# Reading a minibinder interface on a Propionibacteriaceae exonuclease domain

A phenylalanine on a short helix is the landmark of this site, which also takes in a proline-containing loop and the face of a longer helix. The target is an exonuclease domain-containing protein from Propionibacteriaceae, and the binder is a 64-residue helical minibinder.

Target: MRFFRRRSNAALATSVPEGGLRRFLEAPVAPPGTRLEDARLLAVDLETTGLDARTDHILSVGTLAVDGTRIPFGTAESYLVDQGVDVGQSAVIHQLTDDEVRAEGVGIEEALDRVFGALAGRVLLAHHVAVEDGFLRAAVRRLYGVDIAIPSIDTMALGLRALGDAEDLPRDAARLWRLRARAGLPSYRGHDALTDALACAELYLALAQELRLTTLGAAARA

Starting binder: MSEKMKKVKEILEKIAKGDVPGLEILKLFQKLVKEYNLTPEEVEELSDILWDITAELIKEYQKQ

The two are predicted to dock like this:
């Protein structure tokens, strides 16, 4: 089996509980011709136990809206996710403890409700979107048995377009902090999920200007 | 902090706190770096200032 046609999000909405995920599935998708000054995006960063959405787990979520060229800070959210899994080795890497996750973490059902509720009527914005897309879709499939589509813009893909075919680029030239430095953007000390979501949103604004992008379709083109 | 950096900080703080930051605050940051010919160390200092402003604004909006 190489390919199956994905059911539309609207057709999948009755397969999930009422709440943020259903609202996301029911929301109209902005057309590709939507001007970027009218675009509604949600910058998302996930902190995970690793890079494999099949075997790794979401540890925290950071989200922040981008409305045209504005970043409304009142939309900022950050939270830990308690999936009932052992975070021992992950605690060493991310400096989290089981007590912190239990005390402050939300369950995965609530995390999906919140992130997709925020994403309803918005385009996902992430750096290396395959990670956020992969983990969010894997979590939805695990809980509800459905395979959803998440419209997205990838700042790593935009960064690669801006870099072009330059020779002798470092291996990490398309990493978030490298592309930000190239664009003359501030260097931030924090590296939590909300800070990285903000950094992604800012990089998007800079790259959209550098590449002279005008529409959602142009920005979404890999 | 040098007198140059005090002036640059004052300009950034006044504008960043007046509205929701976005593309215009990033343009201001880049303009200040260029016009005041900031050194790499001064650019890092200005980045820290902008981060402190941003973190405070996020906290203020989250209380509302």
């Amino acid at each position: 089996m190489r390919f199956f046609r994905r059911r539309s999000n609207a057709a999948l909405a009755t397969s999930v509980p009422e709440g943020g995920l259903r609202r996301f599935l029911e929301a109209p998708v902005a057309p590709p011709g939507t001007r970027l000054e009218d675009a509604r995006l949600l910058a998302v960063d996930l902190e995970t136990t690793g890079l494999d959405a099949r075997t790794d787990h979401i540890l925290s979520v950071g989200t922040l809206a981008v409305d045209g060229t504005r970043i409304p800070f009142g939309t900022a959210e950050s939270y830990l996710v308690d999936q009932g899994v052992d975070v021992g080795q992950s605690a060493v890497i991310h400096q989290l403890t089981d007590d912190e996750v239990r005390a402050e973490g939300v369950g995965i059902e609530e995390a999906l409700d919140r992130v997709f509720g925020a994403l309803a009527g918005r385009v996902l914005l992430a750096h290396h979107v395959a990670v956020e897309d992969g983990f969010l879709r894997a979590a939805v499939r695990r809980l509800y048995g459905v395979d959803i589509a998440i419209p997205s813009i990838d700042t790593m893909a935009l960064g690669l377009r801006a870099l072009g075919d330059a020779e002798d680029l470092p291996r990490d030239a398309a990493r978030l902090w490298r592309l930000r430095a190239r664009a003359g953007l501030p260097s931030y000390r924090g590296h939590d999920a909300l800070t990285d979501a903000l950094a992604c949103a800012e990089l998007y604004l800079a790259l959209a200007q550098e590449l002279r992008l005008t529409t959602l379709g142009a920005a979404a083109r890999a | 902090m040098s007198e140059k950096m005090k002036k640059v900080k004052e300009i950034l703080e006044k504008i960043a706190k007046g509205d929701v930051p976005g593309l215009e605050i990033l343009k201001l940051f880049q303009k200040l770096v260029k016009e005041y010919n900031l050194t790499p160390e001064e650019v890092e200092e200005l980045s820290d200032i902008l981060w402190d402003i941003t973190a405070e604004l996020i906290k203020e909006y989250q209380k509302q």

All structures and outcomes here are computed, and none was measured at the bench. Each mutant is compared with the parent, meaning the best design so far.

## 1. F29K

The binder with F29K is predicted to underperform the parent badly. Binder F29, on helix 2, rests against target P186, while the mutant has no reliable placement. A charged lysine is probably a poor partner for that nonpolar ring.

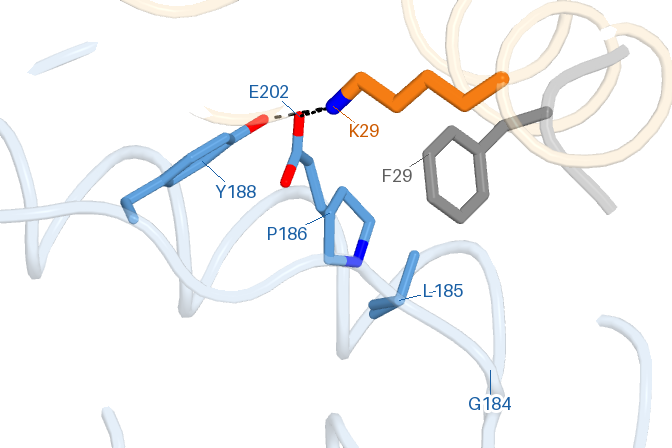
F29K near target P186 and Y188, with the old side chain gray, the new one orange and target residues blue. In every panel, a dashed line is a polar contact in that particular model; the discussion ignores those that don't recur across predictions.

## 2. I58T

For I58T, modelled binding shows a large loss. Binder I58, on helix 3, touches target F73. Threonine is smaller and more polar, so it likely covers the ring poorly, and no dependable complex emerges.

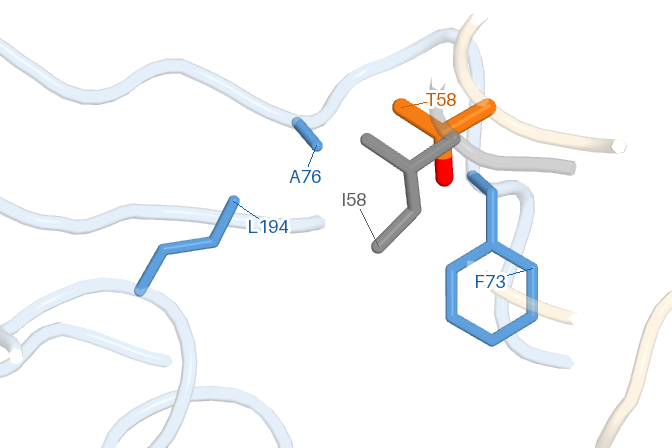
I58T beside target F73, A76 and L194.

## 3. Q62F

The Q62F mutant is expected to associate far less readily than the parent. Binder Q62 hydrogen-bonds to the backbone of target A76, which a phenyl side chain cannot do. The lost bond or the added bulk may explain why docking becomes uncertain.

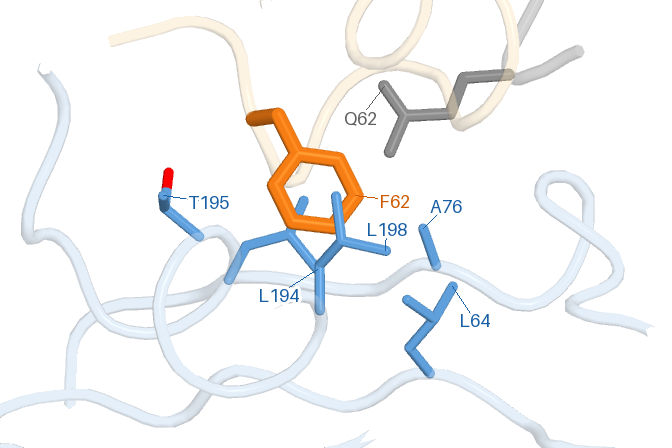
Q62F overlaid on the parent's pose, near target A76, L194 and T195.

## 4. T54F

With T54F, predicted recognition of the target improves. Binder T54 touches only target F73, whereas phenylalanine reaches Y188 too. Spanning the two aromatics seems to outweigh losing the binder's D52 salt bridge to target R189 and its Q62 bond to A76. T54F is carried forward.

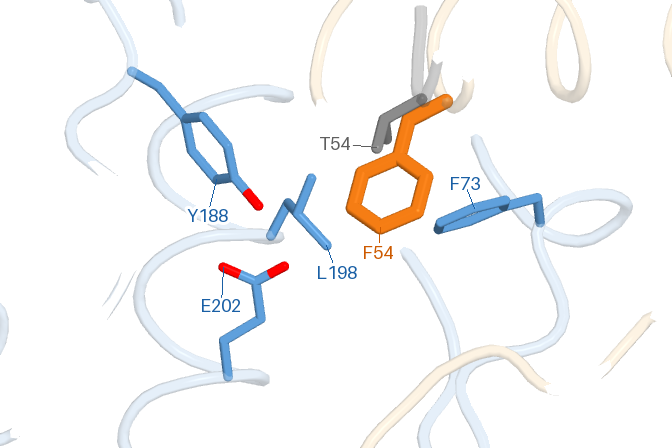
T54F among target F73, Y188 and L198.

## 5. L26P

The edit is L26P, and computed binding declines steeply. Binder L26 lies against target L185, P186 and E202. Proline loses P186, and the backbone bond from binder L23 to target T69 also goes. Lacking an amide hydrogen, proline probably distorts helix 2.

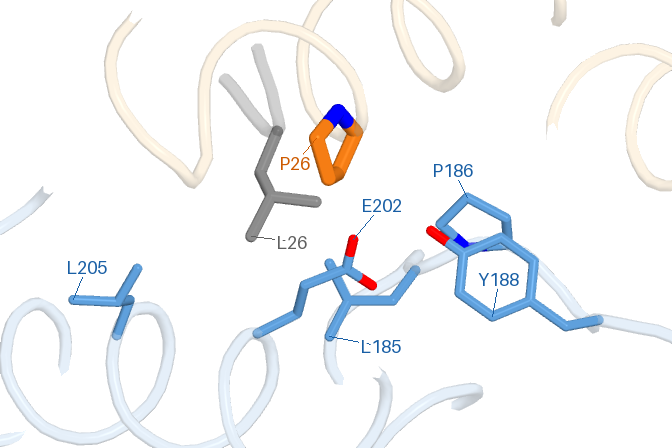
L26P facing target L185, P186 and E202.

## 6. L23Y/W51H

The L23Y/W51H binder falls far short of the parent in predicted binding. Binder L23 contacts target T69 and L205, and binder W51 covers Y188, T195 and L198. The mutant cannot be placed reliably, and this pair alone cannot apportion the blame.

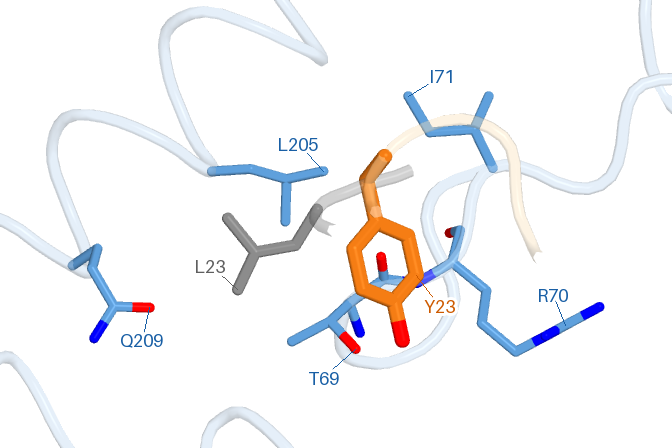
L23Y overlaid on the parent's pose, near target T69, L205 and Q209.

## 7. K27S/S47M

For K27S/S47M, the result is a large loss of modelled binding. Binder K27 only grazes target Q209, but binder S47 nestles against P186 and S187 and bonds to the S187 backbone. Methionine may crowd that loop, though with paired edits and no trustworthy complex this remains a guess.

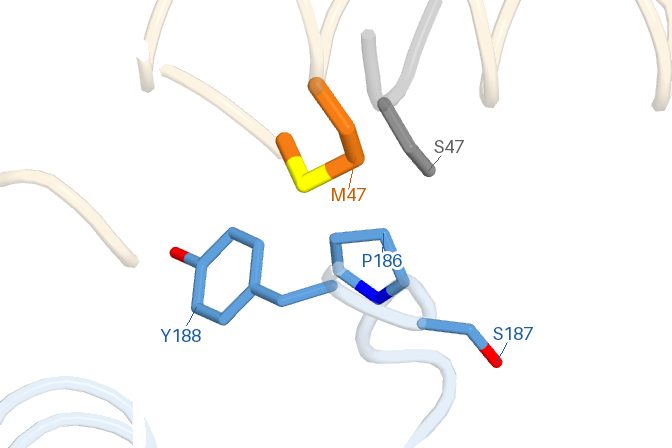
S47M beside target P186, S187 and Y188.

## 8. D48P

The D48P mutant is predicted to associate much less readily. Binder D48 forms a salt bridge with target R189. Proline removes the charge and may bend helix 3, and either could account for the unresolved binding mode.

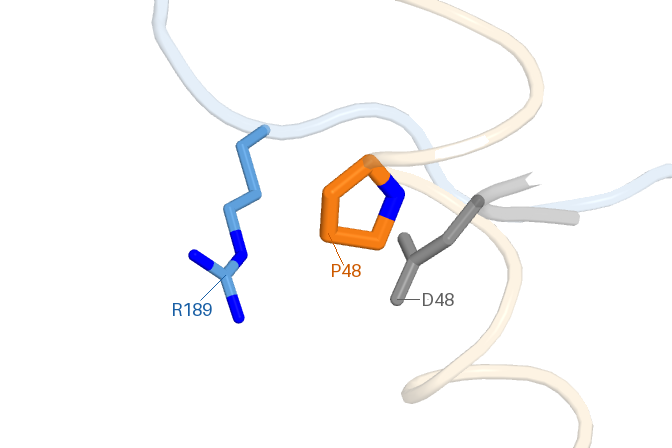
D48P opposite target R189.

## 9. W51H/Y61E

With W51H/Y61E, recognition is expected to improve. Binder H51 keeps target Y188 and T195, gives up L198 and adds a hydrogen bond to T195. Binder E61 touches F73 and G74 as tyrosine does. Elsewhere, the binder regains its Q62 bond to target A76 and loses its D19 salt bridge to R70. Both edits are carried forward, with neither credited alone here.

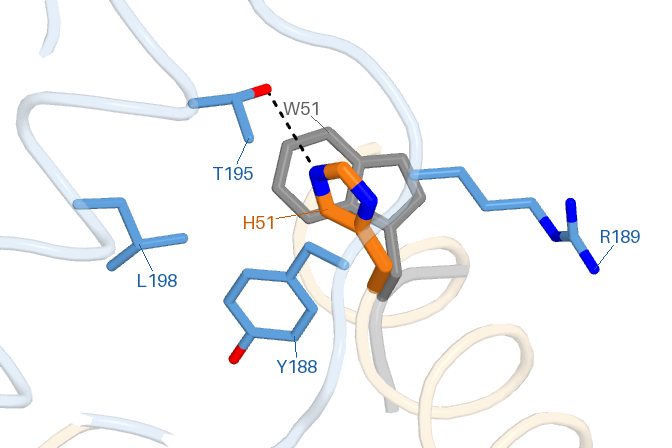
W51H near target Y188, T195 and L198.

## 10. S47Y/F54E

The edits are S47Y/F54E, and predicted binding drops sharply. Tyrosine replaces the small serine bonded to target S187, while glutamate puts a charge where binder F54 meets target F73. Either could be responsible, and there is no credible complex to inspect.

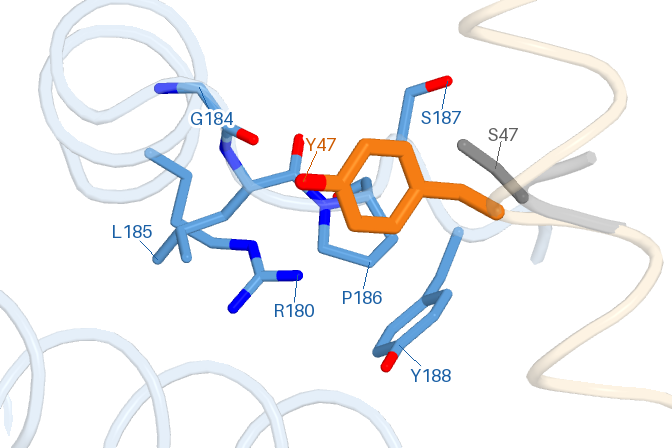
S47Y overlaid on the parent's pose, near target P186, S187 and Y188.

## 11. S47W

The S47W binder trails the parent by a wide margin in computed binding. Tryptophan cannot reproduce serine's close hydrogen bonding to target S187, and the mutant finds no settled placement. With methionine and tyrosine also appearing in heavy losses, this position seems to need a small side chain.

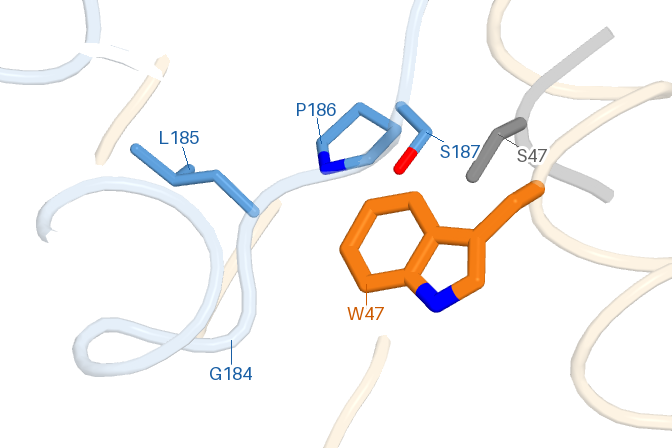
S47W against target L185, P186 and S187.

## 12. E61Y

For the reversion E61Y, modelled binding shows a loss. Both side chains touch target F73 and G74, but the backbone bond from binder P21 to target I71 disappears, as does the bond from binder Q62 to A76. Glutamate therefore contributes when H51 is present, perhaps by influencing how the binder sits.

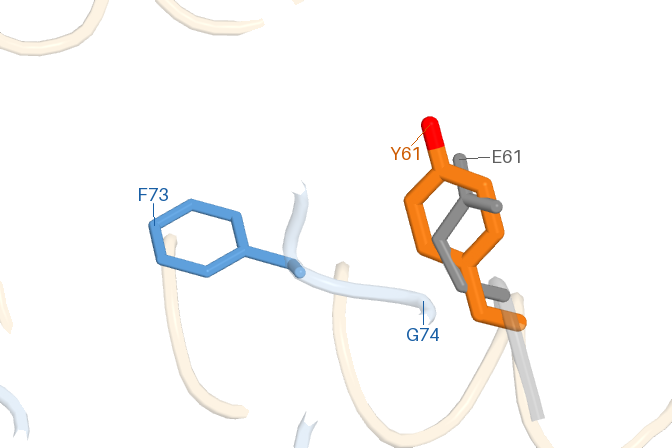
E61Y beside target F73 and G74.

## 13. P21D

The P21D mutant is predicted to associate about as readily as the parent. This binder loop residue trades target F73 and a backbone bond with I71 for a hydrogen bond to T69, and binder D19 regains its salt bridge to R70. The exchanges appear to cancel, and the parent keeps proline.

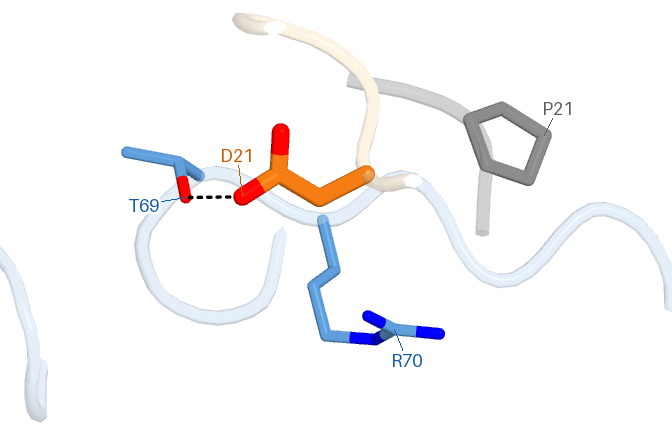
P21D near target T69 and R70, with the parent overlaid on the mutant's pose.

## 14. L23F

With L23F, computed recognition deteriorates severely. Binder L23 fits against target T69 and L205 while its backbone bonds to T69. A rigid ring may suit that space less well than leucine, although the mutant's placement is too uncertain to show it.

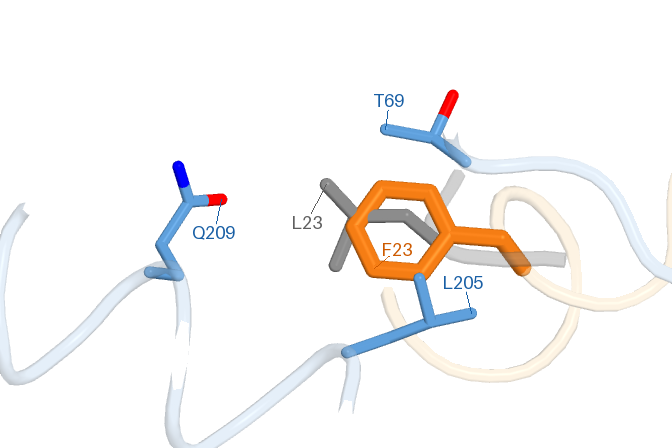
L23F overlaid on the parent's pose, near target T69, L205 and Q209.

## 15. P21K/L23Y

The edits are P21K/L23Y, and predicted binding declines. Binder K21 keeps target F73 but loses the backbone bond to I71. Binder Y23 retains its backbone bond to T69 and its contact with L205, but its packing moves from T69 to Q209. A ring can evidently be accommodated here, and the contacts do not explain why this loss is milder than with L23F.

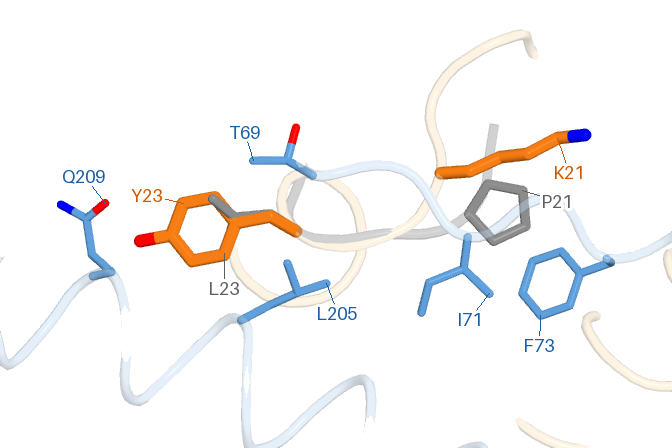
P21K/L23Y near target T69, I71, F73, L205 and Q209.

## 16. F29L

The F29L binder is expected to underperform the parent. Leucine keeps target P186 and adds L185 and E202, but the binder shifts, and its V20 and P21 lose their hold on target R70, I71 and F73. The larger ring may help set the overall orientation.

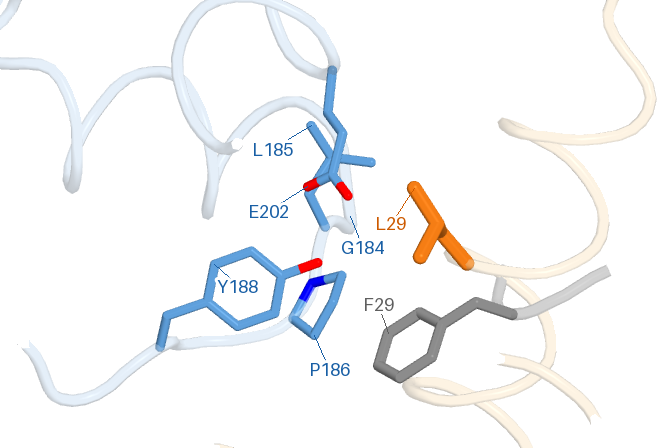
F29L near target L185, P186 and E202.

## 17. G22H

For G22H, modelled binding shows a gain. Binder G22, at the start of helix 2, only skims the target. Histidine lies against target R70, I71, F73, E202 and L205, hydrogen-bonds to E202 and makes a backbone bond with T69. Binder P21 moves from I71 and F73 to T69 and R70, and binder D19 again pairs with R70. Histidine seems to fill vacant space while offering the acid a polar partner. G22H is kept.

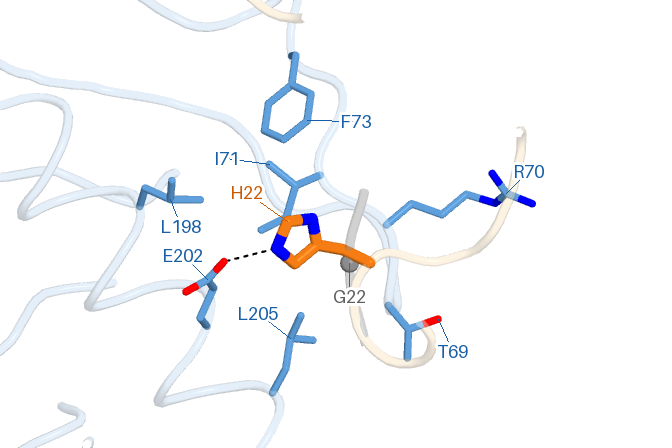
G22H among target R70, I71, F73, E202 and L205.

## The best design and what the target wants

The best design is G22H/W51H/T54F/Y61E, predicted to bind far better than the start, with a confidently modelled interface.

Final binder: MSEKMKKVKEILEKIAKGDVPHLEILKLFQKLVKEYNLTPEEVEELSDILHDIFAELIKEEQKQ

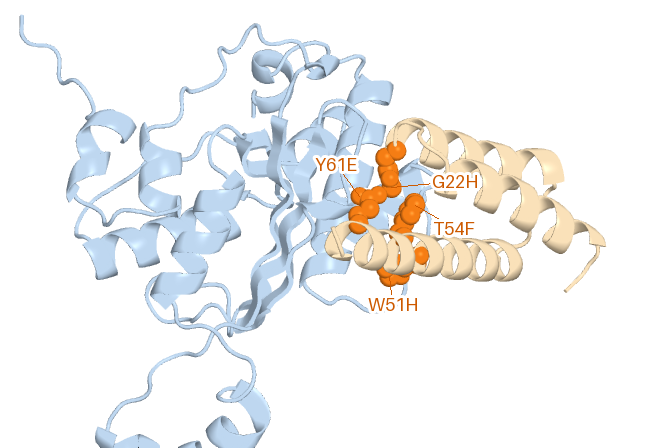
The final complex, with the target pale blue, the binder pale orange and the G22H/W51H/T54F/Y61E side chains as orange spheres.

The predictions favor nonpolar cover for target F73, supplied by binder L57, I58 and an aromatic F54 that also reaches Y188. On binder helix 2, they favor leucines at 23 and 26 against target L205 and its surroundings, and phenylalanine at 29 against P186.

Around that core, they favor well-placed polar groups on the binder: histidine at 22 for target E202, a small serine at 47 for S187, an acid at 48 for R189 and glutamine at 62 for the A76 backbone. Glutamate at 61 is preferred over tyrosine alongside H51, which bonds to target T195.

They disfavor proline at binder positions 26 and 48, bulk at 47, aromatic rings at 23 and 62, and polar or charged replacements at 29 and 58.